An antibody Fv against a bacterial cold shock protein

A surface that mixes exposed aromatic rings with charged side chains poses a double problem: a partner must cover the rings closely while compensating any charges it removes from water. The bacterial target here, probable cold shock protein A, presented such a surface. All structures were computed, and every outcome was a prediction from the modeled interface, not a measurement.

Target: MTSGTVKWFDSKKGFGFIASDGGGPDVFVDYTEVQGAGFRSLREGQRVEFEVRRAKAGPEARGVRLLLG

Starting Fv: VH: EVQLVQSGAEVKKPGASVKVSCKASGYTDTRDWVHWVRQAPGQGLEWIGGIVPELGIAKYRQKFQGRVTMTADTSTSTVYMELSSLRSEDTAVYYCARRDSDDDDDPFYRYNAVWGQGTLVTVSS VL: DVQVTQSPSSLSASVGDRVTITCRSSQSVNPNLSYYSLSWYLHKPGKAPQLLIYEASNRASGVPDRFSGSGSGTDFTLTISSLQPEDFATYYCMQKNGRLLTFGQGTKVEIK

The two are predicted to dock like this:
């Protein structure tokens, strides 16, 4: 599990990027990886935790969960 | 206005690879999906996958995992789809497609409103 | 996996007829989304597919008023109110679920 901050997210295109707390390259997030009931979108500045998977174009997030408190 | 122009028809033998190009003209948002769709003779439309050109991020239908690679050259506004280990059932017309607007403030998302003219790929012995 | 089924697979109709094509998804189109993306396309041999309807009910630019879309959840309908000779084509619905696109199997409309 890694924590980070949503850098940007475009709900119409269905993806965005997370800046990891530990540095390194930004992590791609597909909207299907955002956990929770109903429609889940992300907004710039939201705190999240997630798992990182290495893919050909760079790191990708899995199981993205909002850190609410 | 966005237009997509594809490379010409190809004839290939089983086991070979084919690489189809799709060049955009007019303004295009390189941070949006370009999709590839095919139609084999007597069959319906079939989605293959898509790529976000600026990011180099490609996602494929599971059926094509391991045989398809999508790439982009943003300096020439061109995306590519390469399909390897060709079989006779890969004979089809291959299309690229994207949305018709680059305005991120547009409340409507007209998915796959712009299509290339199609590229016939024939796989025969 | 999402499955999308069109009905009928083919039909024959006369000029002036009202034609109805249905599209059913195995999964509600918007279980996790604030809006739903279901589109209808027209495809003629030798031509690229043409977008007719986006977001279930909106006509694309240049599409005649005789084409209309409706529906929600899992059941969607394309209606051609008065069939014209140029409407001979195969019609497809397409459901978007994230980055995954699923086409129905198509409905061939033959004009007699």
């Amino acid at each position: 599990m890694t924590s980070g901050t949503v850098k940007w997210f475009d709900s119409k295109k269905g993806f965005g990027f997370i800046a990891s707390d530990g540095g390194g390259p930004d992590v791609f997030v597909d909207y299907t990886e955002v956990q929770g009931a109903g429609f889940r979108s992300l907004r710039e500045g939201q705190r999240v935790e997630f798992e990182v998977r290495r893919a050909k174009a760079g790191p990708e997030a899995r199981g993205v969960r909002l850190l609410l408190g | 206005e966005v237009q997509l122009v594809q490379s010409g028809a190809e004839v290939k033998k089983p086991g070979a690879s084919v690489k189809v190009s799709c060049k955009a003209s007019g303004y295009t948002d390189t941070r949006d999906w370009v999709h590839w769709v095919r139609q084999a003779p007597g069959q319906g439309l079939e989605w293959i996958g898509g790529i976000v050109p600026e990011l180099g991020i490609a996602k494929y239908r599971q059926k094509f995992q391991g045989r398809v690679t999508m790439t982009a050259d943003t300096s020439t506004s061109t995306v590519y789809m390469e399909l390897s280990s060709l079989r006779s059932e890969d004979t089809a017309v291959y299309y690229c497609a994207r949305r018709d607007s680059d305005d991120d403030d547009d409340p409507f998302y007209r998915y796959n409103a712009v299509w290339g003219q199609g590229t016939l790929v024939t796989v025969s012995s | 996996d999402v499955q999308v089924t069109q009905s009928p697979s083919s039909l024959s109709a006369s000029v002036g007829d009202r034609v109805t094509i249905t599209c059913r998804s195995s999964q509600s189109v918007n279980p996790n989304l604030s809006y739903y993306s279901l589109s209808w396309y027209l495809h003629k041999p030798g031509k690229a597919p043409q977008l007719l309807i986006y977001e279930a009910s909106n006509r694309a630019s240049g599409v005649p008023d005789r084409f209309s879309g409706s529906g929600s959840g899992t059941d969607f309908t394309l209606t051609i109110s008065s069939l014209q000779p140029e409407d001979f084509a195969t019609y497809y619905c397409m459901q978007k679920n994230g980055r995954l696109l699923t086409f129905g199997q198509g409905t061939k409309v033959e004009i007699k």

The prefixes H: and L: mark the antibody's heavy and light chains, each numbered sequentially, and target residues have no prefix. Each trial altered the template, meaning the best design so far.

Trial 1 combined R to Y at position H:31, V to W at H:52, I to W at H:57 and S to M at L:34. The original residues, respectively, made a backbone hydrogen bond to K13, lay against F15, lay against F28 and grazed F39. Taken together, the mutations appeared to disfavor predicted binding strongly. No reliable complex emerged. Two tryptophans may have crowded the phenylalanines, but no single mutation could be blamed.

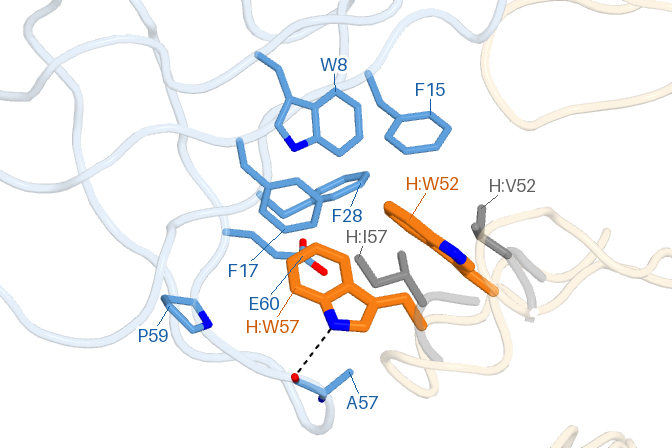
I to W at H:57 and V to W at H:52 near F15, F17 and F28, with old side chains gray, new ones orange and target residues blue. The close-ups each come from a single predicted structure, whose polar contacts are dashed; some don't hold up in repeat predictions, and the text doesn't count them.

Trial 2 changed N to S at position L:32, which brushed G38 and F39. Set against the template, the variant's predicted binding was indistinguishable. Serine settled against F39 without evident benefit and was not kept.

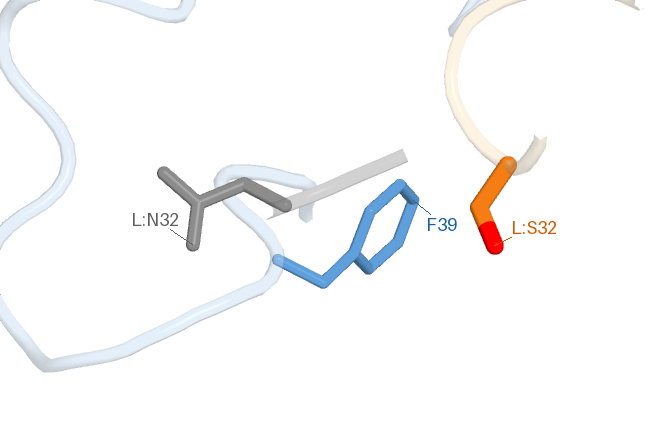
N to S at L:32 near F39, with the old binder laid onto the new pose.

Trial 3 changed W to A at position H:33, where tryptophan rested on F15 and hydrogen-bonded to the K13 backbone. Next to the template, the variant was predicted to bind worse. Its placement was uncertain, but a methyl side chain presumably could replace neither the broad ring nor its hydrogen bond donor.

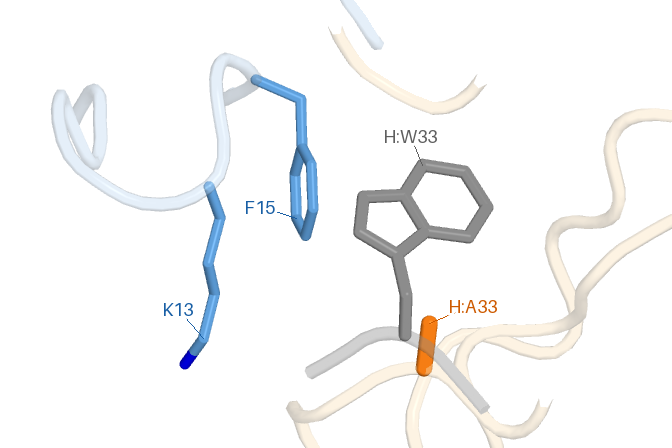
W to A at H:33 near K13 and F15.

Trial 4 changed L to Q at position H:55, which covered F15 and F17. The predicted association was far weaker than in the template. The complex could not be modeled with confidence; a polar amide probably suited these nonpolar rings poorly.

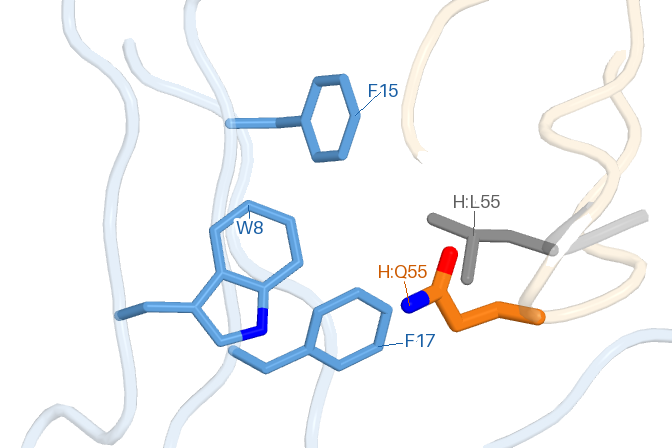
L to Q at H:55 near W8, F15 and F17.

Trial 5 changed V to I at position H:52, a CDR-H2 residue lying against F15. Predicted recognition improved, and the variant became the template. Isoleucine reached both F15 and F28, although H:L55 lost its contact with F15. The extra carbon likely filled space between the rings while preserving valine's branching near the backbone.

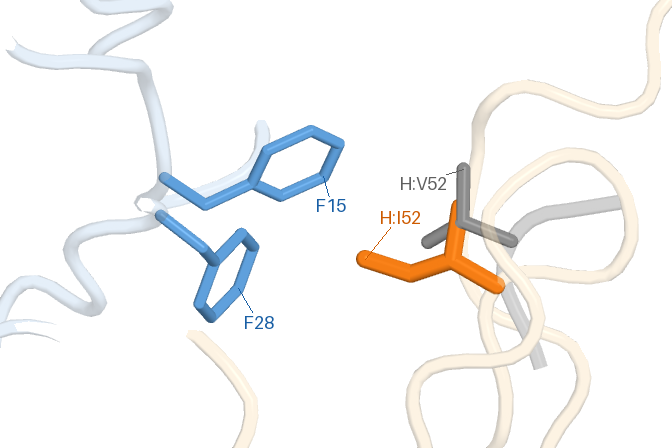
V to I at H:52 near F15 and F28.

Trial 6 changed N to F at position L:97, which leaned on Y31 and made a backbone hydrogen bond to it. Taken on its own, the mutation appeared neutral for predicted binding, and the template stood. Both contacts persisted, suggesting that the backbone mattered more here than the side chain.

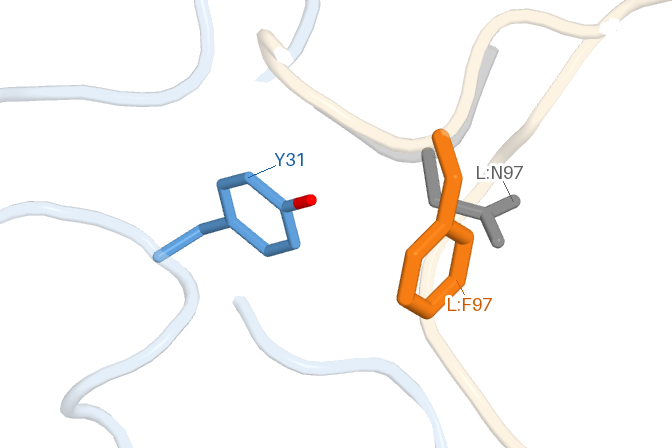
N to F at L:97 near Y31.

Trial 7 changed L to I at position H:55, now resting on F17. Set against the template, the variant's computed binding was inferior. Isoleucine still met F17, so the contacts did not explain the loss. Its earlier branch point may have fitted less well.

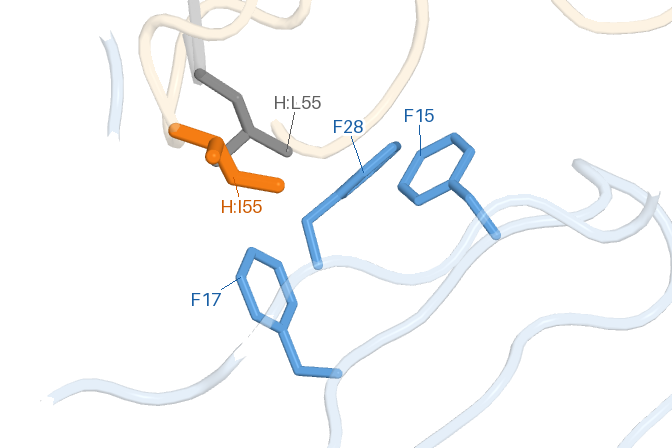
L to I at H:55 near F15, F17 and F28.

Trial 8 changed Y to A at position L:35. The tyrosine touched S11 and Y31 and hydrogen-bonded to the backbones of S11 and R40. The variant was predicted to bind about as well as the template, which was retained. Alanine only skimmed S11 and K12, but a new hydrogen bond from L:R99 to T32 may have compensated.

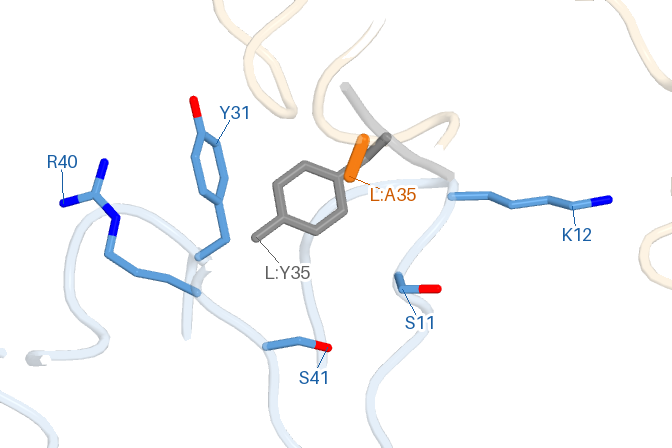
Y to A at L:35 near S11, K12, Y31 and R40.

Trial 9 changed D to Y at position H:32, which sat against K13. The modeled association was far weaker than in the template, and no dependable arrangement was found. A small acidic residue probably suited the lysine's surroundings better than a bulky neutral ring.

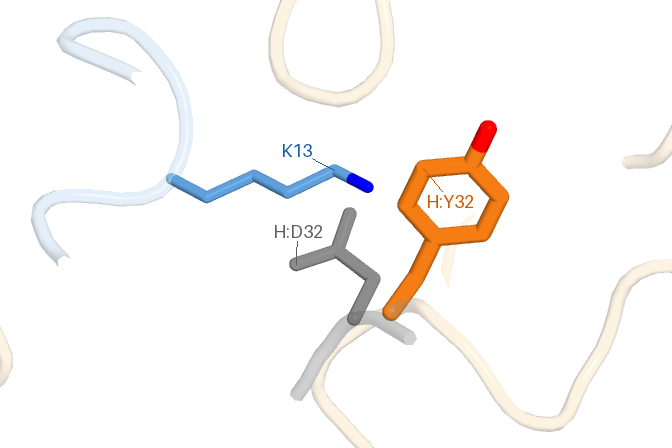
D to Y at H:32 near K13, with the variant laid onto the earlier pose.

Trial 10 combined D to L at position H:32, G to P at H:56, F to R at H:108 and N to H at L:97. Beforehand, H:D32 touched K13, H:G56 grazed A57, H:F108 had no lasting contact and L:N97 engaged Y31. Predicted recognition was far poorer than in the template, and the geometry was unresolved. Loss of the aspartate was a plausible cause, given trial 9, but was not isolated.

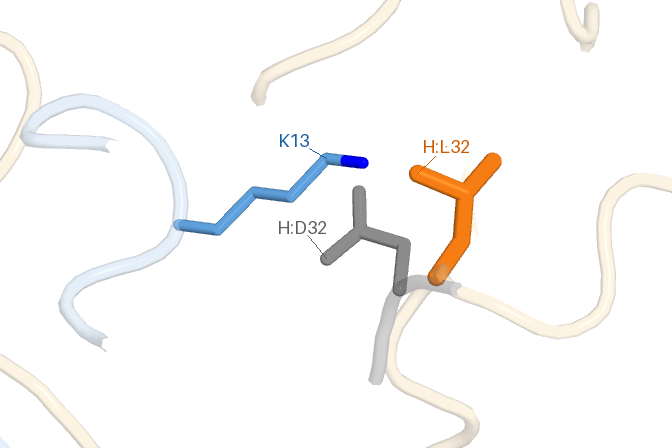
D to L at H:32 near K13, with the variant laid onto the earlier pose.

Trial 11 changed D to N at position H:29, which formed a salt bridge with K13 in the starting design but only brushed it in the template. Taken on its own, the mutation appeared to disfavor predicted binding. Asparagine held no persistent contact, although H:Y109 now met K13. Since the two side chains are similar in size, lost charge attraction was the likely reason.

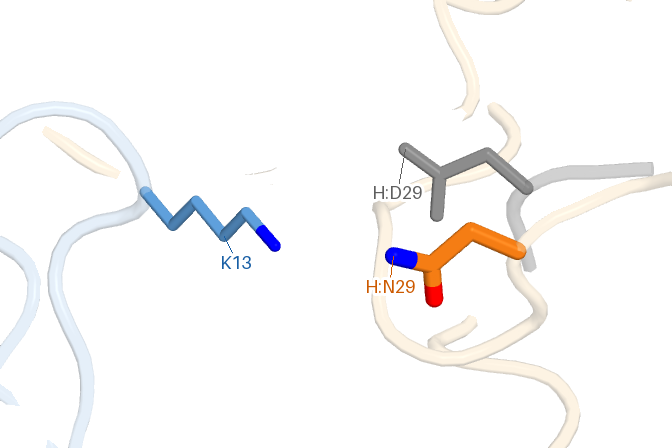
D to N at H:29 near K13.

Trial 12 changed R to F at position H:99, where CDR-H3 held a positive charge close to that of K13. Set against the template, the variant's predicted binding was superior, and the mutation was carried forward. Phenylalanine made no consistent contact with the target, so the gain probably came from relieving repulsion.

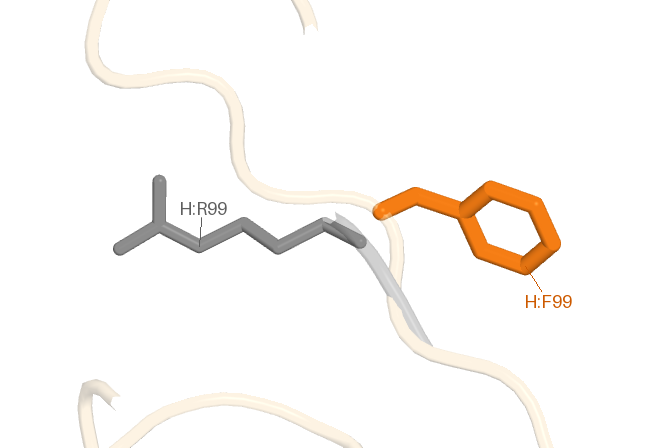
R to F at H:99, with no target residue close enough to draw.

Trial 13 changed Y to N at position L:36, which had no regular partner on the target. The variant was predicted to bind about equally well, leaving the template unchanged. Asparagine also found no partner. Elsewhere, L:L33 left F39 and H:K59 approached the like-charged R53, without apparent net cost.

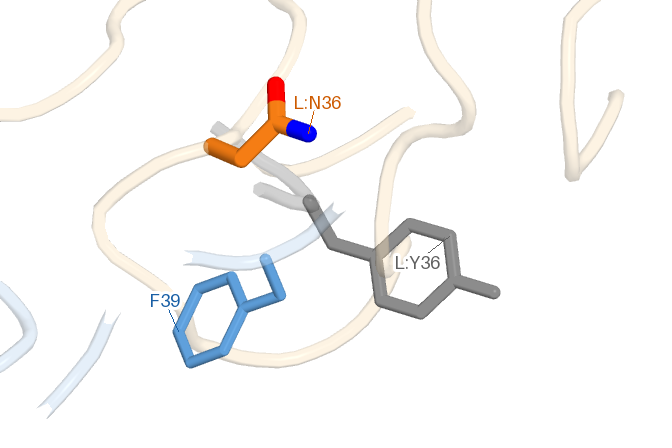
Y to N at L:36, with F39 drawn and the old binder laid onto the new pose.

Trial 14 changed I to L at position H:57, which pressed against F28. The predicted association was far weaker than in the template. Leucine kept F28 and added A57, while H:K59 neared R53. That approach had been tolerated in trial 13, so the contacts did not account for so large a loss; side-chain shape may have mattered.

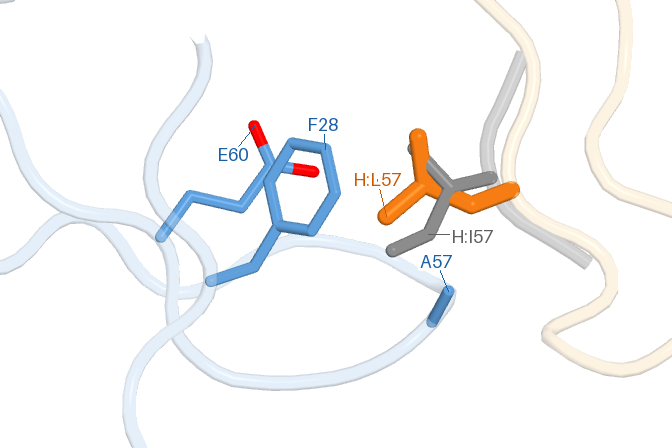
I to L at H:57 near F28, A57 and E60.

Trial 15 combined R to W at position H:31, N to W at L:32, Y to P at L:35 and R to K at L:99. In the template, H:R31 made a backbone hydrogen bond to K13, L:N32 had no stable contact, L:Y35 touched Y31 and L:R99 formed a salt bridge with D30. Predicted recognition improved, and all four mutations entered the template. H:W31 kept the backbone bond and reached W8, L:K99 kept the salt bridge and hydrogen-bonded to T32, and H:L55 gained F28. Neither L:W32 nor L:P35 engaged the target steadily. Added aromatic packing and hydrogen bonding may both have helped, but their shares could not be separated.

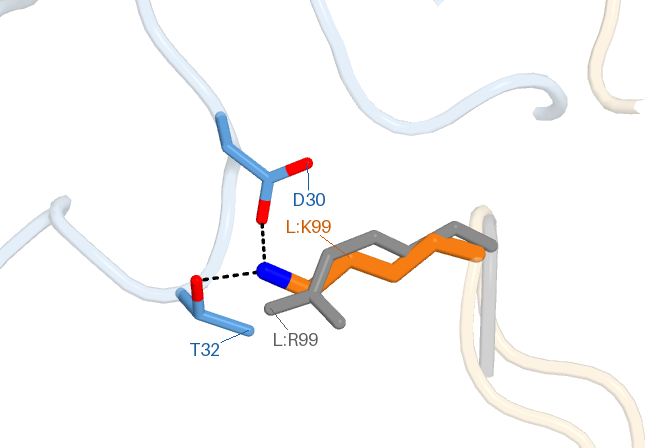
R to K at L:99 near D30 and T32.

Trial 16 combined I to L at position H:52, L to I at H:55, D to E at H:102 and N to D at L:97. H:I52 had covered F15 and F28, H:L55 had covered F17 and F28, H:D102 had grazed K12, and L:N97 had made a backbone hydrogen bond to Y31. Taken together, the mutations appeared to disfavor predicted binding strongly. H:L52 kept both rings, H:E102 lay against K12 and L:D97 engaged Y31 further, while H:W31 gained F15 and L:P35 gained G14. However, H:I55 lost F17 and L:N30 lost F39. Trial 7 made isoleucine at H:55 a likely contributor, though not necessarily the only one.

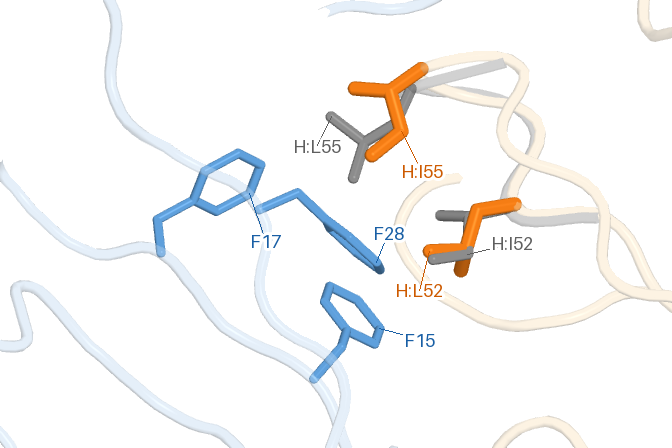
L to I at H:55 and I to L at H:52 near F15, F17 and F28.

The best design was therefore that of trial 15, which joined its four mutations to V to I at H:52 and R to F at H:99. It was predicted to bind far better than the starting Fv, through a confidently modeled interface.

Final Fv: VH: EVQLVQSGAEVKKPGASVKVSCKASGYTDTWDWVHWVRQAPGQGLEWIGGIIPELGIAKYRQKFQGRVTMTADTSTSTVYMELSSLRSEDTAVYYCARFDSDDDDDPFYRYNAVWGQGTLVTVSS VL: DVQVTQSPSSLSASVGDRVTITCRSSQSVNPWLSPYSLSWYLHKPGKAPQLLIYEASNRASGVPDRFSGSGSGTDFTLTISSLQPEDFATYYCMQKNGKLLTFGQGTKVEIK

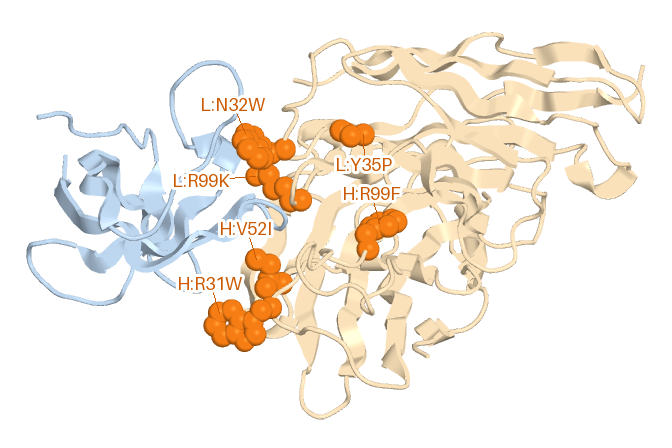
The final complex, with the target pale blue, the binder pale orange and side chains that differ from the start as orange spheres.

The predictions favored closely fitted nonpolar cover for the strand residues F15, F17 and F28: tryptophan at H:33, isoleucine at H:52, leucine at H:55 and isoleucine at H:57. Around the loop residue K13, they favored aspartates at H:29 and H:32 and an uncharged residue at H:99. The best design also placed tryptophan at H:31 against W8 and paired lysines at H:59 and L:99 with E60 and D30, although none of these was tested alone. Positions L:32, L:35, L:36 and L:97 tolerated the single mutations tried. The predictions argued against trimming H:W33, making H:55 polar, removing the acids near K13, or treating leucine and isoleucine as interchangeable over the aromatic rings.